The target is a type II toxin-antitoxin system RelE/ParE family toxin from Parabacteroides.

Target sequence: MVTHLDWSAKARRNLNQIFVYYKKKSGQAAVRLFNKILDEAETLLIFPEAGKIEPLGEDMQICYRSLVIEKHFKLIYYSKNDAIRIVAIWDCRRNPSSFKQFVGK

Starting minibinder: GDDDDDDDEEEEDEEVVEELMRRLYKRAKRQNSLLEELKEALMRAMGKDSEAGRREVRRMTAELYQQSLRFIEQLLTDLMEELRRQ

In silico complex, binder last:
Amino acid sequence: MVTHLDWSAKARRNLNQIFVYYKKKSGQAAVRLFNKILDEAETLLIFPEAGKIEPLGEDMQICYRSLVIEKHFKLIYYSKNDAIRIVAIWDCRRNPSSFKQFVGK
Amino acid sequence: GDDDDDDDEEEEDEEVVEELMRRLYKRAKRQNSLLEELKEALMRAMGKDSEAGRREVRRMTAELYQQSLRFIEQLLTDLMEELRRQ
């Protein structure tokens, strides 16, 4: 049973960068999206395999999963022991060839 | 002056951050309340309402709540830093 989420520094920065970007367009939209991302991440405490195995990370050392949020963001995570480690929030509109560099340290 | 149309972005930033803060703390409080309700319902359903069991659930609930508060504090601190850099 998963007992907690472990947000990496990169993932926290990704979340805040998304917030700042959307705030320029609409503060209300930014607040809603921020909370939506947190809501979706929290579902992983109950359903740790809700995200599909990420195809762009198949040949990496860690088996990353991704949970799609709002059509074009992916919450990139993996399970370790009793935690879910959230490593990044990926924007699917970016060039897929940069995925490994973005997610991998 | 009471004409602040020229500084709308800074005032909007403060108002947006305050709204986010309100939503984040409300989220943590709601989750804590839900855990308490689930614990009580489970204990009744199992016919096991012991002082030790209640103490353990209360401890776990308090622990999760404190984790949520620490996370929120970290997020808000990081956000203020990011806004300052922009």

All structures and outcomes here come from computer prediction, and none has been checked by experiment.

The first trial combines D78G and L83N, and predicted binding is much weaker. In the starting design, binder Asp78 forms a salt bridge with target Arg12, while Leu83, on the same third helix, rests against target Val20 and Lys23. The variant cannot be placed reliably. Losing a charge pair, adding a helix-destabilizing glycine and making a nonpolar contact polar could all contribute. The starting design remains the template.

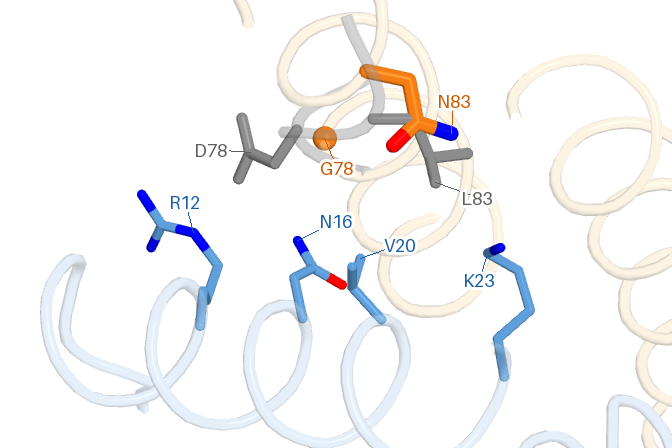
D78G and L83N laid onto the earlier pose near target Arg12, Asn16, Val20 and Lys23, with old side chains gray, new ones orange and target residues blue. Each close-up shows one of several predicted models, with close polar atoms joined by dashes; the text counts only contacts that most of the models share.

Trial 2 makes L83F alone, and predicted affinity is lower. The ring keeps the contact with target Lys23 but trades Val20 for Phe19. Leucine's smaller, branched shape probably fits this spot better, and it stays.

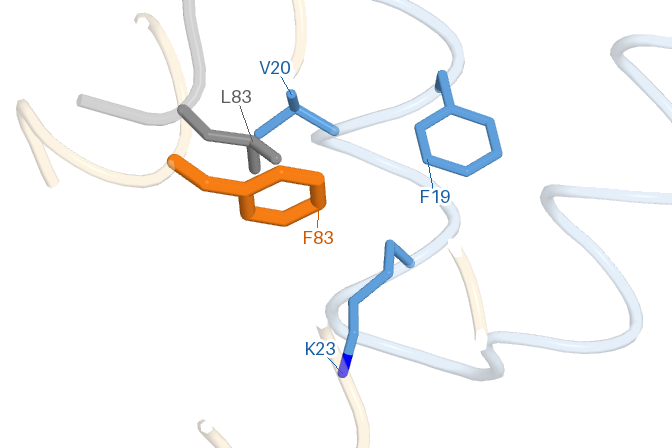
L83F beside target Phe19, Val20 and Lys23.

With S68R and D78E in trial 3, predicted affinity is higher. Glu78 preserves the salt bridge to target Arg12 and, being one carbon longer, also lies against that side chain. Arg68 just grazes target Glu42, where the serine had no lasting partner, while binder Arg27 and Gln31 lose their bonds to Glu42. Either mutation could be responsible, and both enter the template.

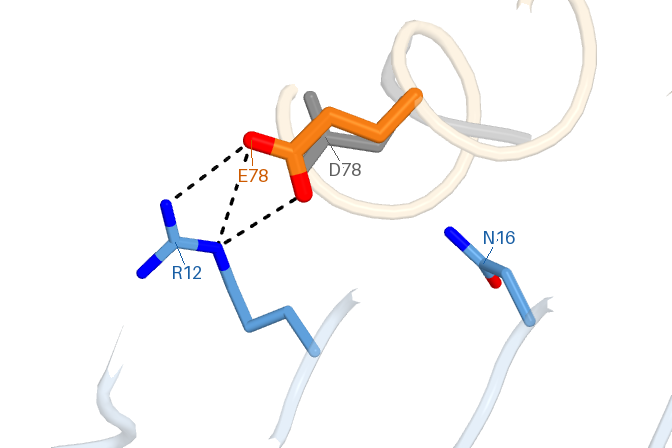
D78E with target Arg12 and Asn16.

Trial 4, E82M, strengthens predicted binding. Methionine touches the same target residues as the glutamate did, Asn16, Gln17 and Val20, although binder Gln86 lets go of Val20. The likely benefit is that an uncharged side chain is easier to bury against this neutral patch. Met82 is carried forward.

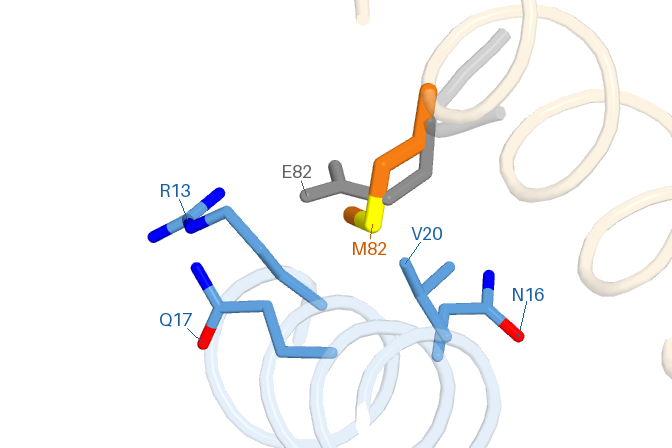
E82M among target Arg13, Asn16, Gln17 and Val20.

In trial 5, L75Q lowers predicted affinity sharply. Binder Leu75 sits against target Arg12, Leu15 and Phe34, with a backbone hydrogen bond to Asn16. With glutamine, no convincing complex emerges. A polar amide is presumably a poor replacement in such greasy surroundings, so the template keeps leucine.

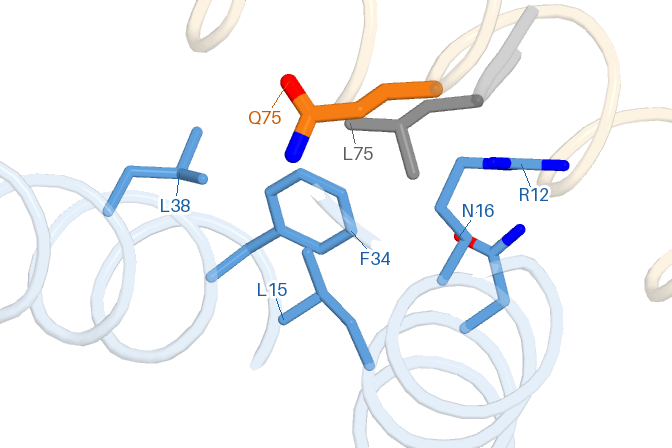
L75Q laid onto the earlier pose, with target Arg12, Leu15, Asn16, Phe34 and Leu38.

Trial 6 pairs L34H with L75Q, and predicted binding is far weaker. Binder position 34 has no persistent target contact with either side chain. Gln75 adds hydrogen bonds to target Asn16 and the Arg12 backbone, but gives up Leu15 and Phe34. The new bonds apparently do not repay the loss of leucine, and neither mutation is kept.

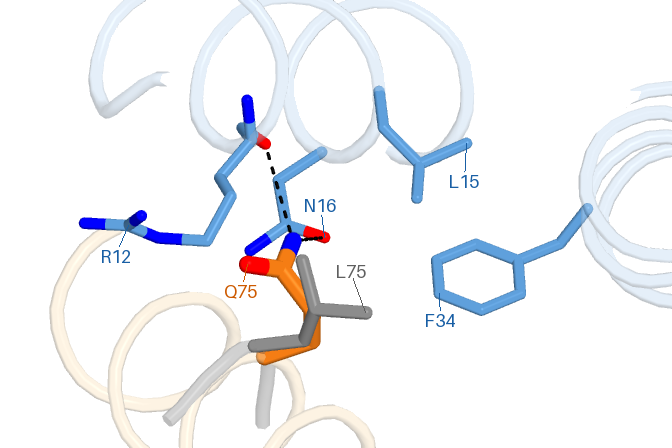
L75Q with target Arg12, Leu15, Asn16 and Phe34.

L20E and L24Y, in trial 7, bring a large drop in predicted affinity. Both leucines lie on the binder's first helix, Leu20 against target Phe19, Val31 and Phe34, and Leu24 against Phe34. The variant has no dependable binding pose. Burying a charge here should be costly, and tyrosine may crowd the site, but the two effects cannot be separated. The leucines stay.

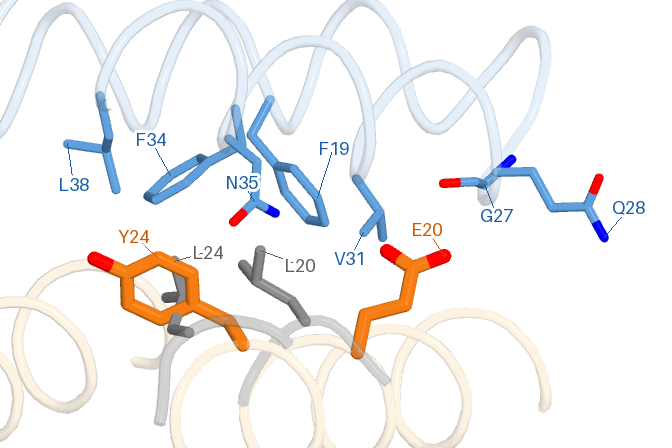
L20E and L24Y laid onto the earlier pose near target Phe19, Val31, Phe34 and Leu38.

Trial 8 introduces R27H and Q31N, leaving predicted affinity about the same. Binder Arg27 has a salt bridge to target Asp39 and a hydrogen bond to the Leu38 backbone. His27 instead touches target Asn35 and hydrogen bonds to Asp39. Asn31 also bonds to Asp39, which the loop's glutamine only brushed. These bonds, with some new packing elsewhere, may offset the lost salt bridge. The template is unchanged.

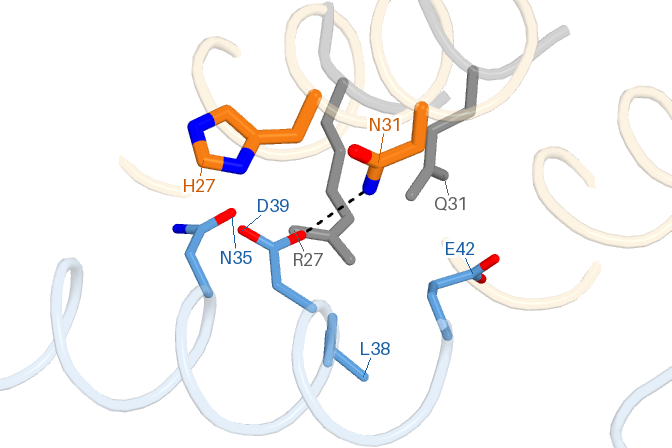
R27H and Q31N with target Asn35, Leu38, Asp39 and Glu42.

Predicted binding is much weaker for V16F with R27F in trial 9. Binder Phe16 adds target Lys23 and Val31 to the valine's contacts with Phe19 and Gly27, but binder Asp13 stops packing against Lys23. Phe27 still lies against target Leu38 and Asp39, yet can form neither the salt bridge nor the hydrogen bond. Crowding at 16 and lost polar pairing at 27 are both plausible causes, and the pair is dropped.

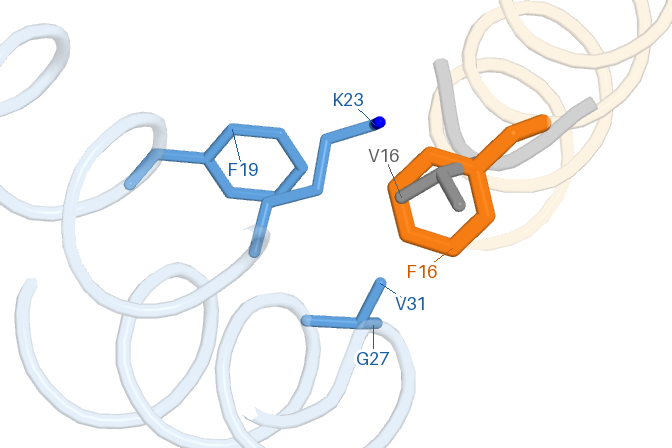
V16F with target Phe19, Lys23, Gly27 and Val31.

Trial 10 tests F71E with Q74L, and predicted affinity falls. Binder Phe71 nestles against target Trp7, Arg12 and Leu38, whereas Glu71 abandons them and puts its negative charge near target Asp6. Leu74 touches target Arg12 just as glutamine did. That makes position 71 the likelier cause, and neither mutation is adopted.

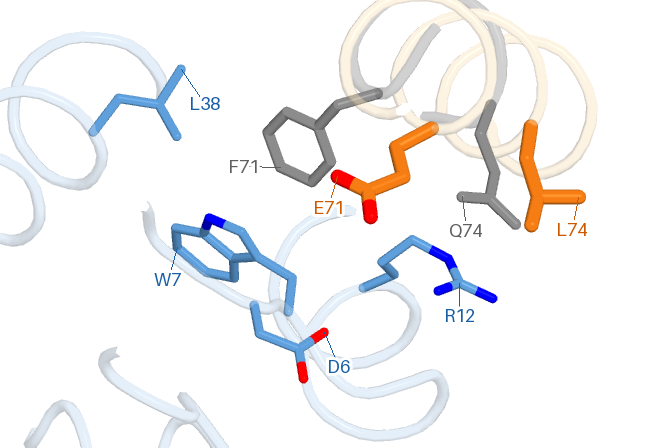
F71E and Q74L with target Asp6, Trp7, Arg12 and Leu38.

Trial 11 combines Q31N and L34H, giving stronger predicted binding. On the second helix, where Leu34 had no steady partner, His34 hydrogen bonds to the backbone of target Val2 and sits against Thr3, Leu45 and Ile46. Asn31 loses even the glutamine's faint contacts. Nearby, binder Arg27 gains bonds to target Asn35 and Glu42, and Arg30 pairs with Asp39, while the Arg27 bond to Leu38 and the Arg68 bridge to Glu42 disappear. Histidine can both pack and hydrogen bond, which may suit this edge, but it made no such contacts in trial 6, so the loop mutation may matter too. Both join the template.

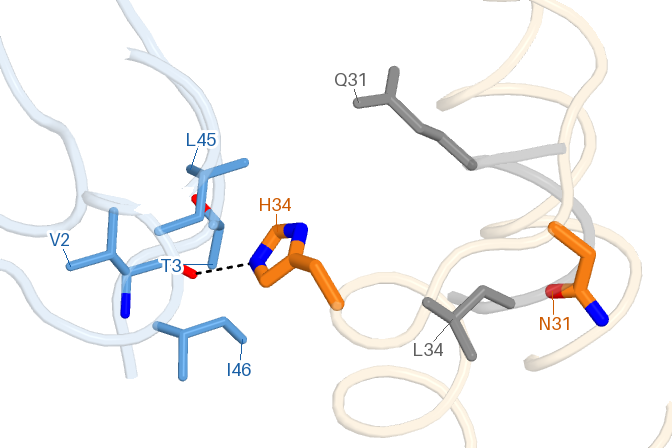
L34H and Q31N with target Val2, Thr3, Leu45 and Ile46, the old binder laid onto the new pose.

R27H and L42R together, in trial 12, make predicted affinity far lower. Binder Arg27 now hydrogen bonds to target Asn35, touches Leu38 and bridges to Asp39 and Glu42, but histidine merely rests against Asp39. Binder Arg42 reaches target Met1, a contact the leucine lacked. Meanwhile binder Arg30 loses Glu42, and His34 loses target Val2 and Thr3. This whole region seems to loosen, and the variant is set aside.

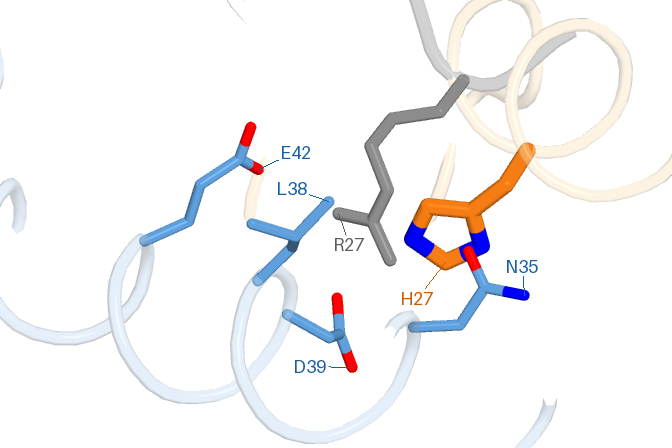
R27H with target Asn35, Leu38, Asp39 and Glu42.

In trial 13, L64R and F71E greatly weaken predicted binding. Binder Arg64 gains a salt bridge to target Glu42 and contact with Leu45, where leucine had no regular partner. Glu71, however, only skims target Leu5 and Trp7. The binder shifts, and its Arg27 comes away from target Asn35 and Leu38. The new charge pair does not appear to make up for the missing ring, so the template stands.

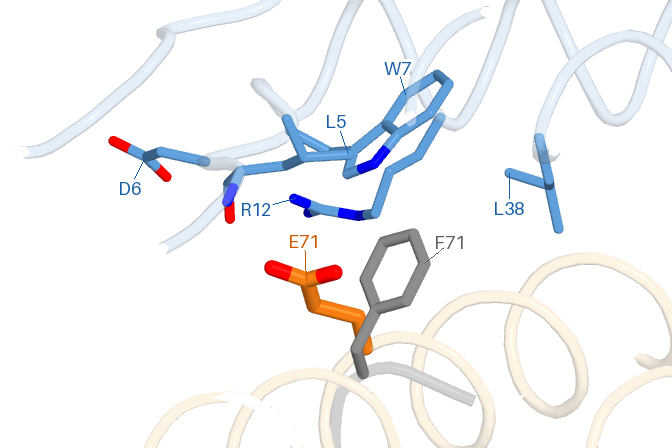
F71E with target Leu5, Asp6, Trp7, Arg12 and Leu38.

Trial 14 isolates R27H, and predicted affinity is much lower. Arginine's network shrinks to a hydrogen bond with target Glu42, and binder Arg30 and His34 suffer the same losses as in trial 12. Histidine is shorter and mostly uncharged, so it probably cannot span this acidic patch. Its neutral showing in trial 8 came with an earlier template and an Asn31 that bonded to target Asp39, suggesting that the cost depends on context. Arg27 stays.

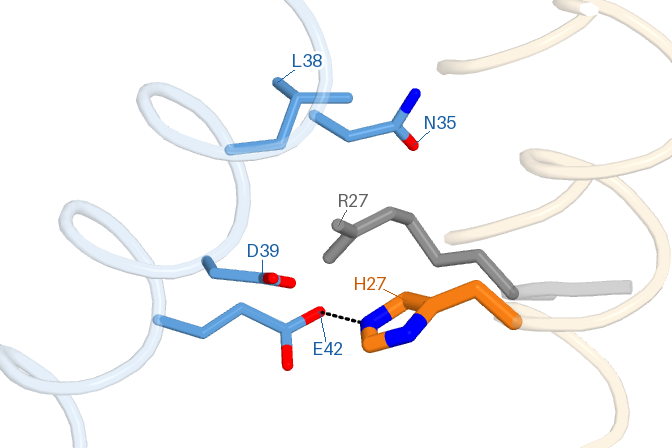
R27H with target Asn35, Leu38, Asp39 and Glu42.

F71E on its own, in trial 15, leaves predicted binding far weaker. Without the ring against target Trp7, Arg12 and Leu38, the prediction settles on no trustworthy arrangement. This mutation alone could account for the declines in trials 10 and 13, likely because a carboxylate suits this largely nonpolar site poorly. Phe71 is retained.

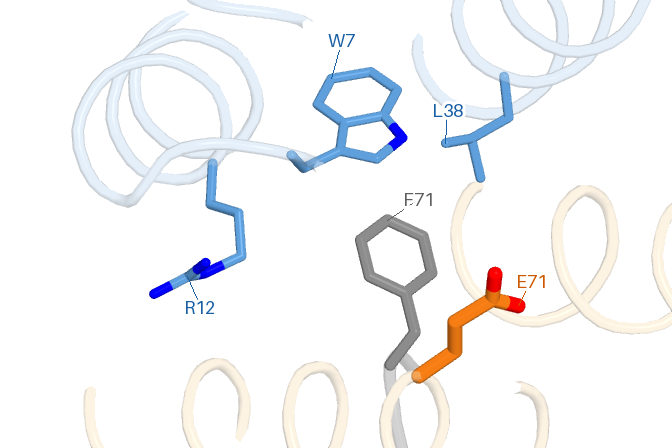
F71E laid onto the earlier pose, with target Trp7, Arg12 and Leu38.

Trial 16 makes E19Q and L75Q, and predicted affinity drops steeply. The template's Glu19 touches target Val31 and its Leu75 lies against Arg12, Leu15 and Phe34, but the variant's placement is too uncertain to read. L75Q did comparable harm alone, so little can be said about E19Q. Neither is kept.

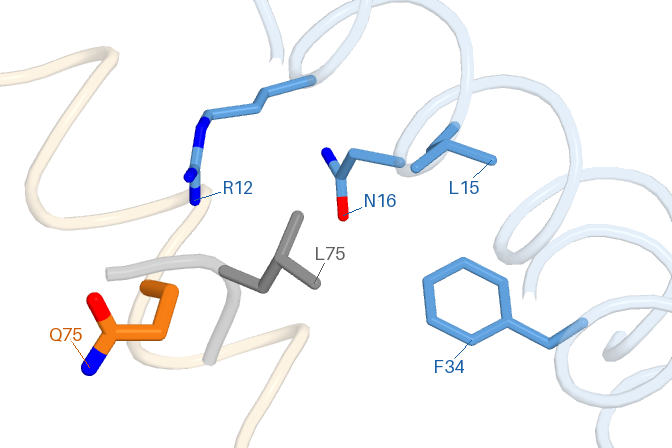
L75Q with target Arg12, Leu15, Asn16 and Phe34.

For V16L with L75Q in trial 17, predicted binding is weaker. Binder Leu16 keeps the valine's contacts and adds target Val31. Gln75 holds on to target Leu15 and Phe34 this time and hydrogen bonds to Arg12 and Asn16, while binder Glu19 loses Val31 and Arg27 loses its bridge to Glu42. Burying an amide probably carries a cost even when the contacts survive. Leu16 may soften the decline, but it is never tested alone. The template holds.

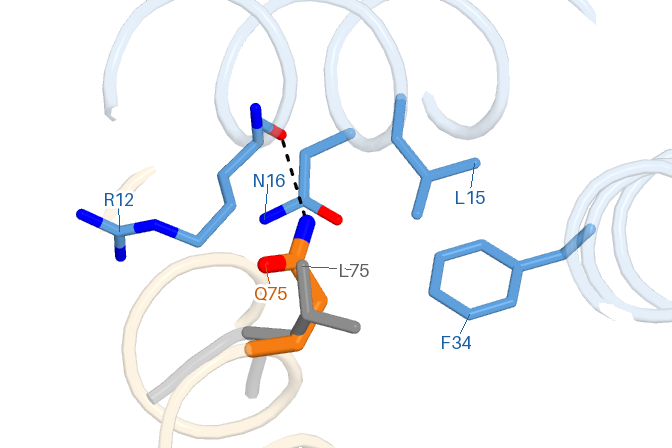
L75Q with target Arg12, Leu15, Asn16 and Phe34.

The best design overall is the one from trial 11, carrying Q31N, L34H, S68R, D78E and E82M. Its interface is modelled with confidence, and its predicted affinity is much higher than the starting design's.

Final sequence: GDDDDDDDEEEEDEEVVEELMRRLYKRAKRNNSHLEELKEALMRAMGKDSEAGRREVRRMTAELYQQRLRFIEQLLTELMEMLRRQ

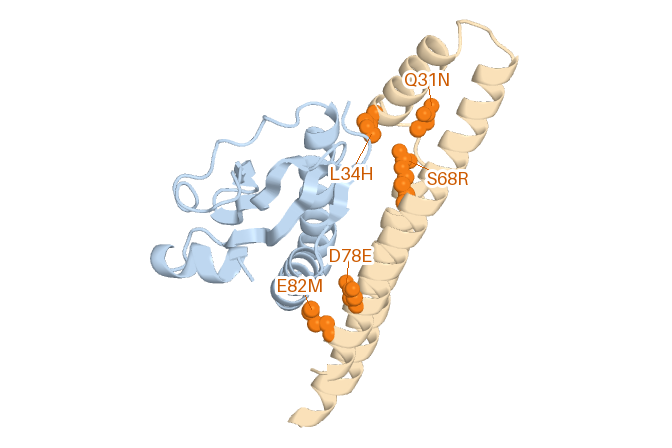
The final complex, with the target pale blue, the binder pale orange and side chains that differ from the start as orange spheres.

The predictions favor a nonpolar core on the binder's first and third helices. The clearest evidence is for Phe71 against target Trp7, Arg12 and Leu38, and Leu75 against Leu15 and Phe34. Binder Leu20 and Leu24 cover the patch around target Phe34, though they are only tested together. Near target Val20, methionine is preferred to glutamate at binder position 82, and leucine to phenylalanine at 83.

Around that core, the favored design matches the target's charges: binder Arg27 and Arg30 face Asp39 and Glu42, Glu78 faces Arg12, and Asp13 faces Lys23. Binder His34, introduced with Asn31, extends the interface to the target's N-terminus, Leu45 and Ile46. The predictions argue against glutamate at 71, glutamine at 75 and, in the final design, histidine at 27. Hydrogen bonds or salt bridges gained while making the core more polar do not rescue predicted affinity in any of these trials.